Designing a minibinder against a Thalassomonas 2H phosphoesterase protein

The target is the Swiss Army Knife 2H phosphoesterase domain-containing protein from Thalassomonas, possibly just one domain of it.

Target sequence: MNQTPKTILPSVLFGCYLLASGHVFALAEQADSGNKTFPVEKAPVLERIKKQQASGLLTPASSKRLSEKSAANVQKTLRVMPEKLTDSSGLVYLGAKVSEADLAPYLAELKQELADDFALFRQNQGKRDHFSFHMTLINPYEYQNLEINPEQLKQPLTVQLLGLGRVSAGKKTTYYVVAQSPDGQFFRQKQLLPPKDFHVTLGFDPQDVYGVSKGVETLLRGAELNQDSKVLTR

Starting binder sequence: MSEEIEKEIKKYLAIGNIKGAILRLFSFESKKDEAEEFFKALKKLATEENKEELSKFESAEEFFEAIRNSY

Co-folded model of the target and the binder:
Amino acid sequence: MNQTPKTILPSVLFGCYLLASGHVFALAEQADSGNKTFPVEKAPVLERIKKQQASGLLTPASSKRLSEKSAANVQKTLRVMPEKLTDSSGLVYLGAKVSEADLAPYLAELKQELADDFALFRQNQGKRDHFSFHMTLINPYEYQNLEINPEQLKQPLTVQLLGLGRVSAGKKTTYYVVAQSPDGQFFRQKQLLPPKDFHVTLGFDPQDVYGVSKGVETLLRGAELNQDSKVLTR
Amino acid sequence: MSEEIEKEIKKYLAIGNIKGAILRLFSFESKKDEAEEFFKALKKLATEENKEELSKFESAEEFFEAIRNSY
């Protein structure tokens, strides 16, 4: 029998190459297929998000007012090193590792946000990313035909961490630190690549969310919300 | 329609290799007309679940942007 189980799709979780996921974004980032056995129905974080969205009372302005009693977004500047990384399916890409120490305030905020679900969201990310954190510079699909001068990988990049962000799609919820890096954009420009939103994934359940923006507009405390949106009064 | 493009895509899909098809699609990122033709054919031939996901994007360019900003 080959190295892959015959019934690849239903039970192939982590540690196996998932040819059989058949899902556009699942093959890009993780080994776990979207089979129906994962426990989604009692995720308190998802229930809170759905209530906020379903109520119609939680708008960007309402969310801002609730958040103003907590804390503003934590912002930090880091120096990171670009390097070759490998995704869960074996594809090489370019990213920069970010230390847990540098992410400590965001992980603390995430723990407050997720409460009892924190461990689950963290474990899912840790299993996907080999228990480390990174910011993607050039994804595997972009990287496949690039020849990067090794000397470019020796130049550190300045990265600004802007705050905790979140996005949900269907049953999936993911949390990340929203990041910006003019150095990262310049690195991409030298490869003739368009600019991108940067982020550092912290946790998700059951899987990361792809195909949507993860930029400043997704900050939980919202840079836009701090501007006091007057559109609603006009 | 390009019969060669559809034949290539069918090879990927016959073994469940949607990732290979996406890799091939991205090889056309700088060739707009070819990327759009390939993307259209991929949407036509994909499984219903993948077709639903790909149909969120009206063009290959929108798909590239979404991958770029979410990866």

Every structure and binding outcome described here comes from computational prediction, not from measurement.

Trial 1. What happens when the starting binder, the first parent sequence, receives E29A and A66P? Result: The variant underperforms badly in silico, with no reliable binding position. E29A removes a negative charge near the target's Glu142, which should be favorable. However, the binder's Ala66 rests against the target's Gly211 from within helix 5, and proline may distort that helix.

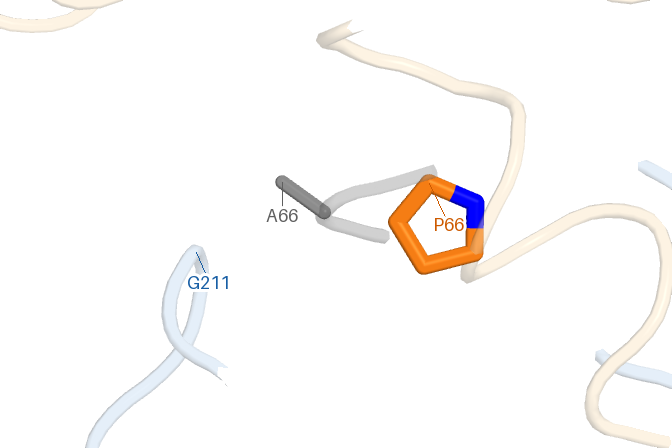
A66P overlaid on the parent's pose near target Gly211, with old side chains gray, new ones orange and target residues blue. Throughout, dashed lines are the polar contacts of just the one model drawn; a bond that most other predictions lack is treated as absent in the text.

Trial 2. How does the pair E53D and A66V fare? Result: It comes out far behind in the prediction. The binder's Asp53 loses the faint contact Glu53 has with target Phe25, while Val66 keeps target Gly211 and adds Leu27. The pose shifts, and binder residues 18, 22 and 50 lose contacts with target Gly22 or Val24, which may outweigh the gain.

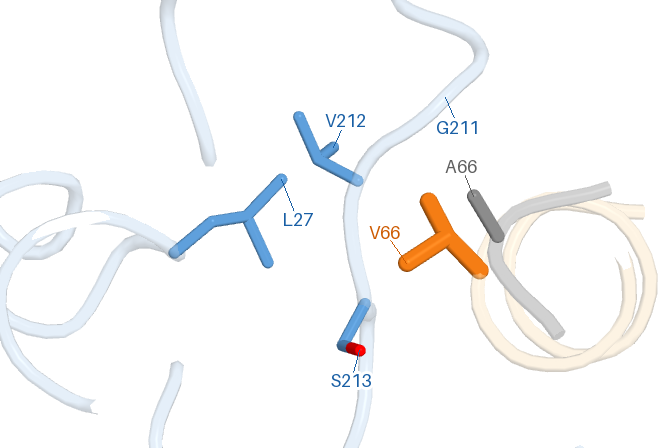
A66V beside target Leu27, Gly211, Val212 and Ser213.

Trial 3. What do K19M, F26I and E53R do together? Result: The variant is expected to be a much weaker binder, and its placement is uncertain. The parent's Lys19 forms a salt bridge with target Asp87 and hydrogen bonds to Ser89 and the Leu27 backbone, which methionine's side chain cannot reproduce. F26I also removes an aromatic partner of target Tyr141, while E53R reverses a charge at the fringe of the interface.

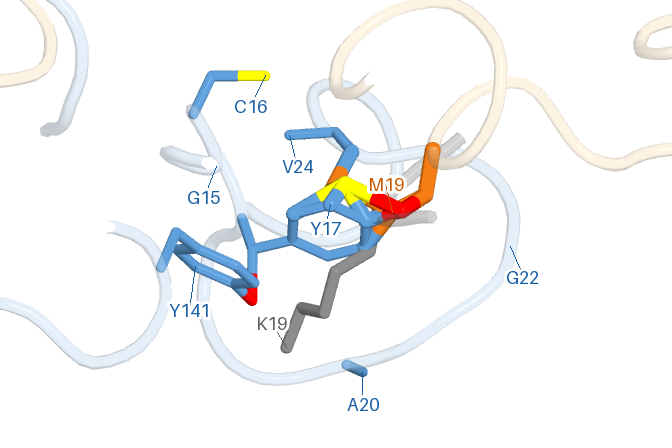
K19M with target residues including Tyr17, Val24 and Tyr141.

Trial 4. What is the effect of F26Q with S70Y? Result: This pair falls far behind in the prediction, which finds no dependable pose. Polar glutamine is probably a poorer partner for target Tyr141 than the binder's Phe26. The binder's small Ser70 lies against target Tyr210 and hydrogen bonds to the Gly211 backbone, where tyrosine may be too bulky.

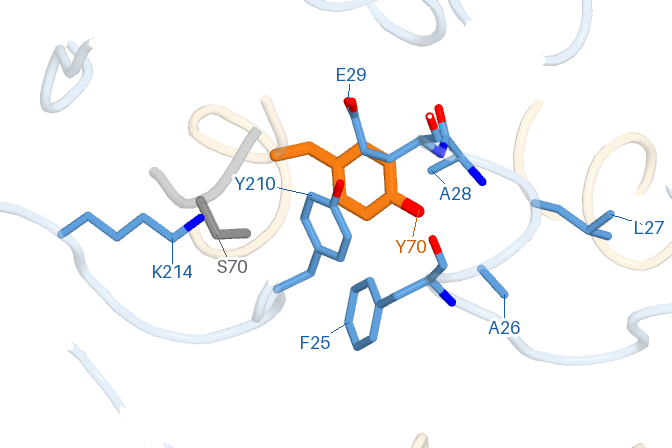
S70Y overlaid on the parent's pose near target Phe25, Tyr210 and Lys214.

Trial 5. How does the binder respond to T47L, R68E and N69H? Result: It underperforms by a wide margin in silico and cannot be placed with confidence. R68E replaces a positive charge near target Arg188, but also shortens a side chain lying along Pro194 and Lys196. N69H may disturb a hydrogen bond to the target's Asp197 backbone. The binder's Thr47 has no lasting contact to lose.

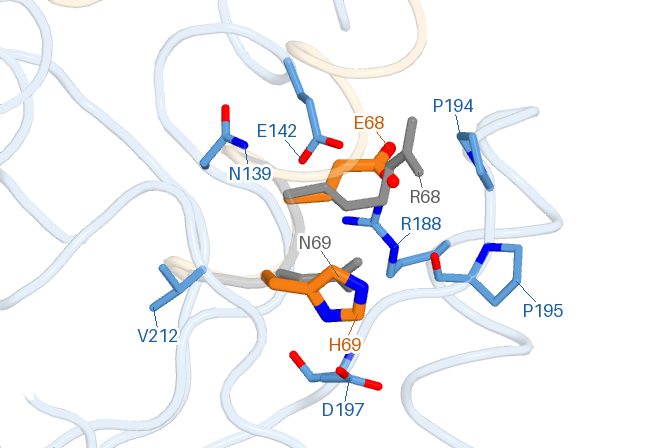
N69H and R68E overlaid on the parent's pose near target Arg188, Pro194 and Asp197.

Trial 6. What follows from K19Y and S70F? Result: A weaker binder is expected, in a different pose. The binder's Tyr19 meets target Tyr141 but lacks the salt bridge and hydrogen bonds of Lys19. Its Phe70 still touches target Tyr210, without the hydrogen bonds to Gly211 and Lys214. Aromatic contact apparently does not repay these polar losses.

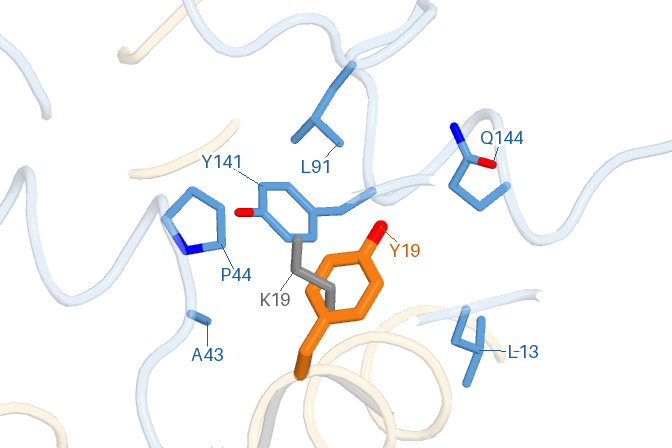
K19Y near target Leu91, Tyr141 and Gln144, with the old binder overlaid on the new pose.

Trial 7. How do L23Y, R68F and S70Y compare with the parent sequence? Result: They come out far behind in the prediction, leaving the binding position unresolved. The binder's Leu23 sits against target Tyr141 and Gln144, Arg68 against Pro194 and Lys196, and Ser70 against Tyr210. Rigid rings at these occupied sites may crowd the interface.

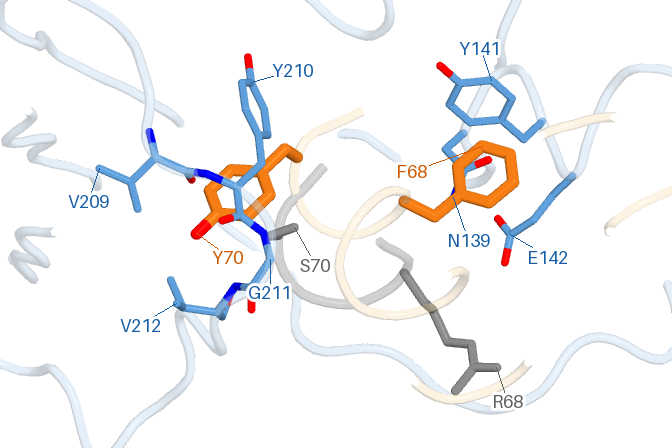
S70Y and R68F overlaid on the parent's pose near target Asn139, Tyr210 and Gly211.

Trial 8. What comes of I18L, L23I and E65V? Result: The variant outperforms the parent sequence in silico and replaces it. The binder's Ile23 keeps target Tyr141 and Gln144, while its backbone hydrogen bond moves from Gln144 to Asn145. Val65 gains a hydrophobic contact with target Ile49, and Leu18 only grazes Val24. As the pose shifts, binder Ser27 reaches target Asn145 and binder Glu29 reaches Glu142 and Pro194, though some contacts with Val24, Phe25 and Lys196 are lost. The overall fit may be better, but no single change can be credited.

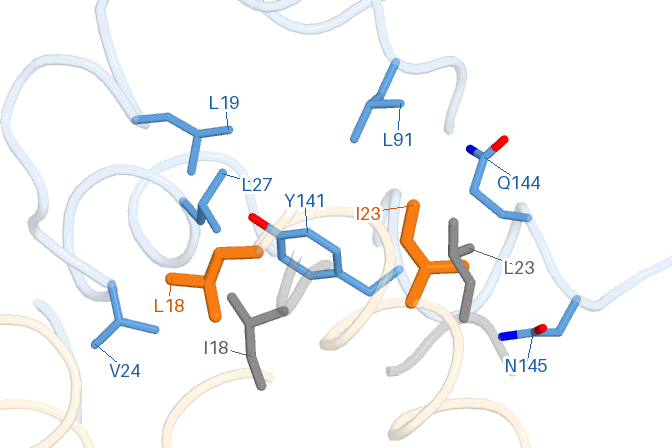
L23I and I18L with target Val24, Tyr141, Gln144 and Asn145.

Trial 9. What happens when this parent sequence takes A14R and R68L? Result: The prediction puts it far behind, with no trustworthy pose. The binder's Ala14 makes no stable target contact, whereas Arg68 touches target Pro194 and bonds through its backbone to Gly34. Leucine removes the like charge near target Arg188 but may lack the reach or polarity this site needs.

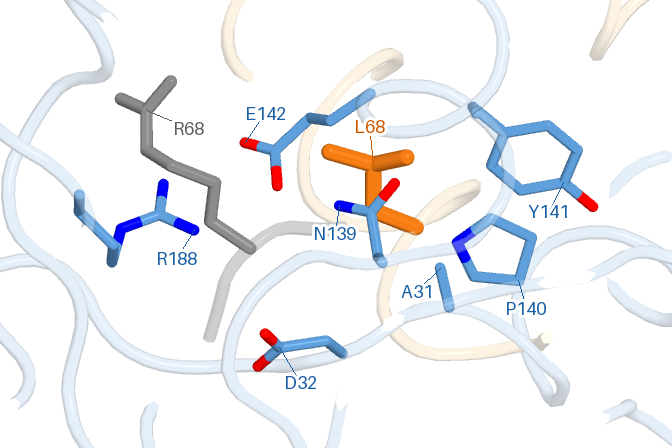
R68L overlaid on the parent's pose near target Asn139, Glu142 and Arg188.

Trial 10. How does I15F with R68H fare? Result: The two designs finish about level in silico, and the parent sequence stays. Binder position 15 has no consistent target contact either way. His68 trades the contacts with target Pro194 and Gly34 for hydrogen bonds to Asn139 and Glu142 and contact with Lys196. The pose shifts, bringing binder Glu53 against target Phe14, and gains and losses seem to balance.

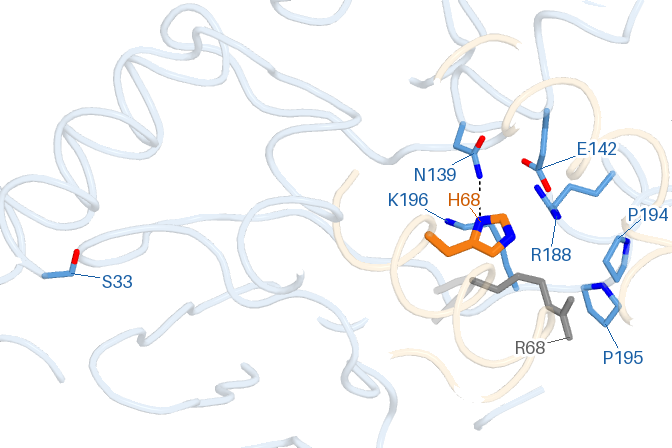
R68H among target Asn139, Glu142, Arg188 and Lys196.

Trial 11. What do I22M, E29M and F57N bring? Result: The variant underperforms in silico and binds in another pose. The binder's Met22 keeps target Tyr141 but loses Val24. Met29 removes the charge repulsion with target Glu142 but loses Pro194, and polar Asn57 gives up the contact Phe57 has with target Phe25. Reduced hydrophobic contact is a plausible cause.

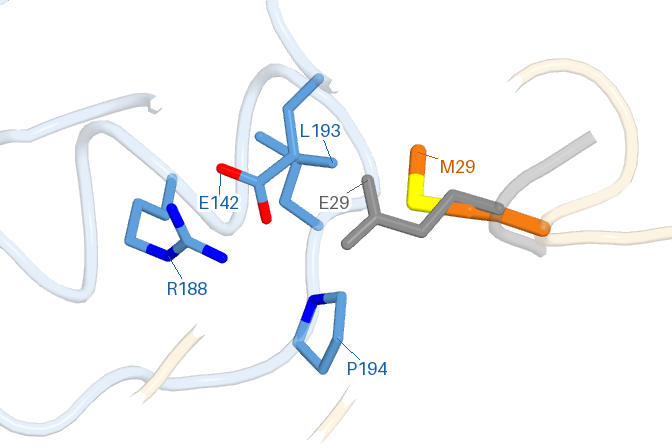
E29M near target Glu142, Arg188, Leu193 and Pro194.

Trial 12. What is the outcome of I23Y, F57L and Y71I? Result: A much weaker binder is expected. The binder's Tyr23 adds target Leu91, and Leu57 exchanges Phe25 for Ile49. Ile71 lies against target Asn139 and Tyr141, away from the Ala28 to Ser33 stretch that Tyr71 contacts in the parent. In the shifted pose, binder Phe26 and Ser27 lose target Glu142 and Asn145, but salt bridges form to target Asp87 and Lys172. These mixed exchanges do not readily explain so large a drop.

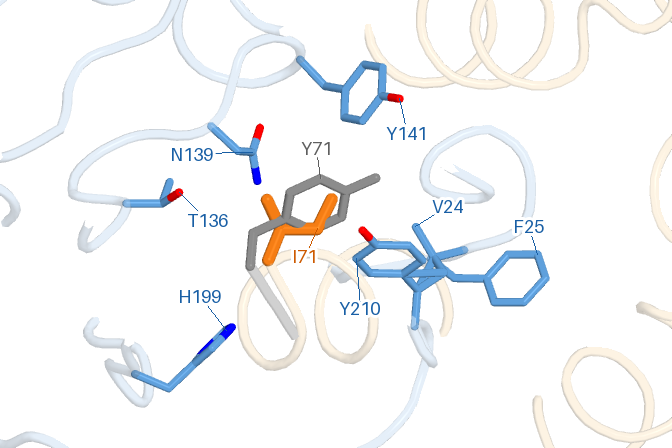
Y71I with target Thr136, Asn139, Tyr141 and Tyr210.

Trial 13. How does the binder do with E29L and E53I? Result: It comes out ahead in the prediction and becomes the parent sequence. In a different pose, the binder's Leu29 brushes target Leu193 and Pro194, and Ile53 skims Val24 where Glu53 rests on Phe25. Such light contacts explain little. Removing the negative charge beside target Glu142 may help, although the variants carrying Ala29 or Met29 show that this alone is no guarantee.

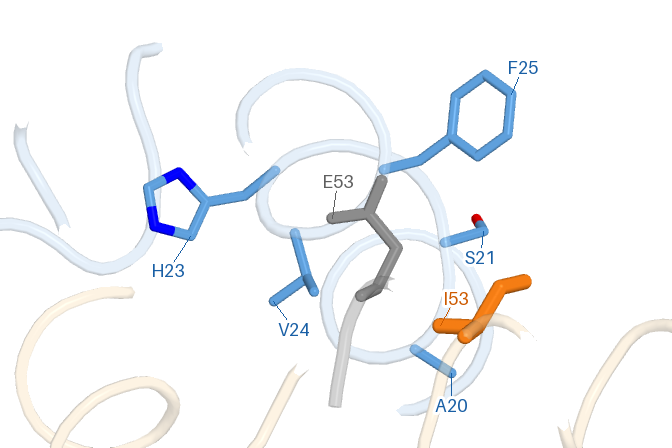
E53I near target His23, Val24 and Phe25.

Trial 14. What happens on adding E52R, I53V and R68P? Result: The variant underperforms heavily in silico, without a credible pose. The binder's Glu52 and Ile53 have little or no target contact, but Arg68 lies along target Pro194 and Lys196. Proline removes that long side chain and may disrupt helix 5.

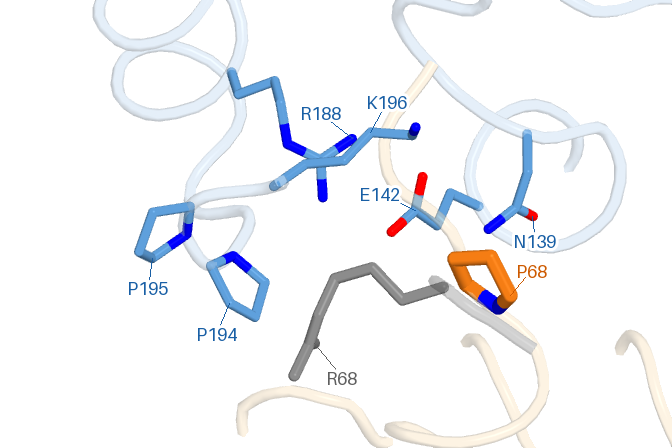
R68P overlaid on the parent's pose near target Arg188, Pro194 and Lys196.

Trial 15. What is the effect of F57V and E62I? Result: The pair comes out far behind in the prediction, and its placement is doubtful. Neither binder residue holds a regular target contact in the parent sequence, so contacts do not explain the loss. An effect on the binder's own fold is possible.

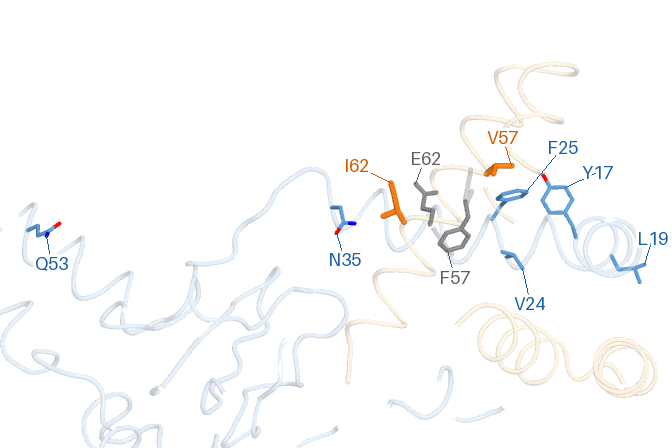
F57V and E62I with target residues including Leu19, Val24 and Phe25.

Trial 16. How do L29Q, R68K and S70P fare? Result: The variant is expected to bind far more weakly, and no convincing pose emerges. The binder's Gln29 puts a polar group near hydrophobic target Leu193 and Pro194, while Lys68 keeps the positive charge near Arg188. Pro70 cannot donate the hydrogen bond that Ser70 makes to the target's Gly211 backbone, and may deform the end of helix 5.

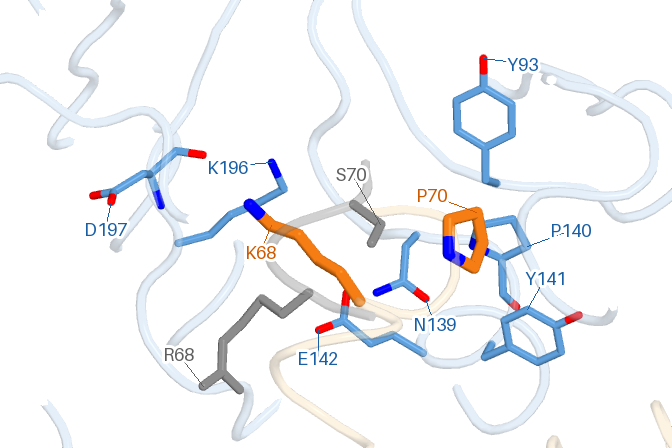
R68K and S70P overlaid on the parent's pose near target Asn139, Glu142 and Lys196.

The best design overall comes from trial 13 and carries I18L, L23I, E29L, E53I and E65V. It far outperforms the starting binder in silico, and its interface is predicted with confidence.

Final binder sequence: MSEEIEKEIKKYLAIGNLKGAIIRLFSFLSKKDEAEEFFKALKKLATEENKEILSKFESAEEFFVAIRNSY

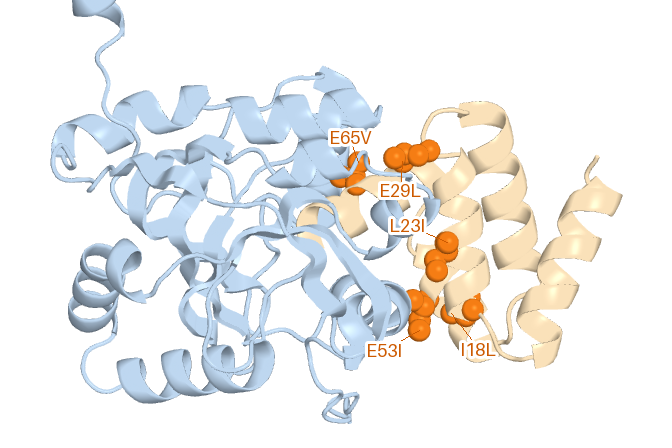
The final complex, with the target pale blue, the binder pale orange and side chains that differ from the start as orange spheres.

The predictions favor a binder that surrounds target Tyr141 from helix 2. Hydrophobic Ile22 and Ile23 and aromatic Phe26 all meet that ring, with Ile23 also reaching target Gln144 and Asn145, and Phe26 reaching Glu142. The binder's Lys19 offers a long chain for target Leu91 and Tyr141 and a polar tip for Ser89. Away from this patch, binder Lys56 touches target Ala28.

The binder's C-terminal end supplies the other main contacts. Position 68 appears to suit a polar residue, either arginine along target Pro194 and Lys196 or histidine. Asn69 and small Ser70 hydrogen bond to the target's Gly211 backbone, and aromatic Tyr71 rests against target Thr136, Asn139 and Pro140.

Because changes are always combined, preferences at single positions remain inferences. The predictions favor leucine at binder position 29 together with isoleucine at 53. They disfavor variants with proline in helix 5, a large ring at 23 or 70, or a replacement for Lys19, Phe26 or Phe57, even though Phe57 has no lasting target contact in the final pose.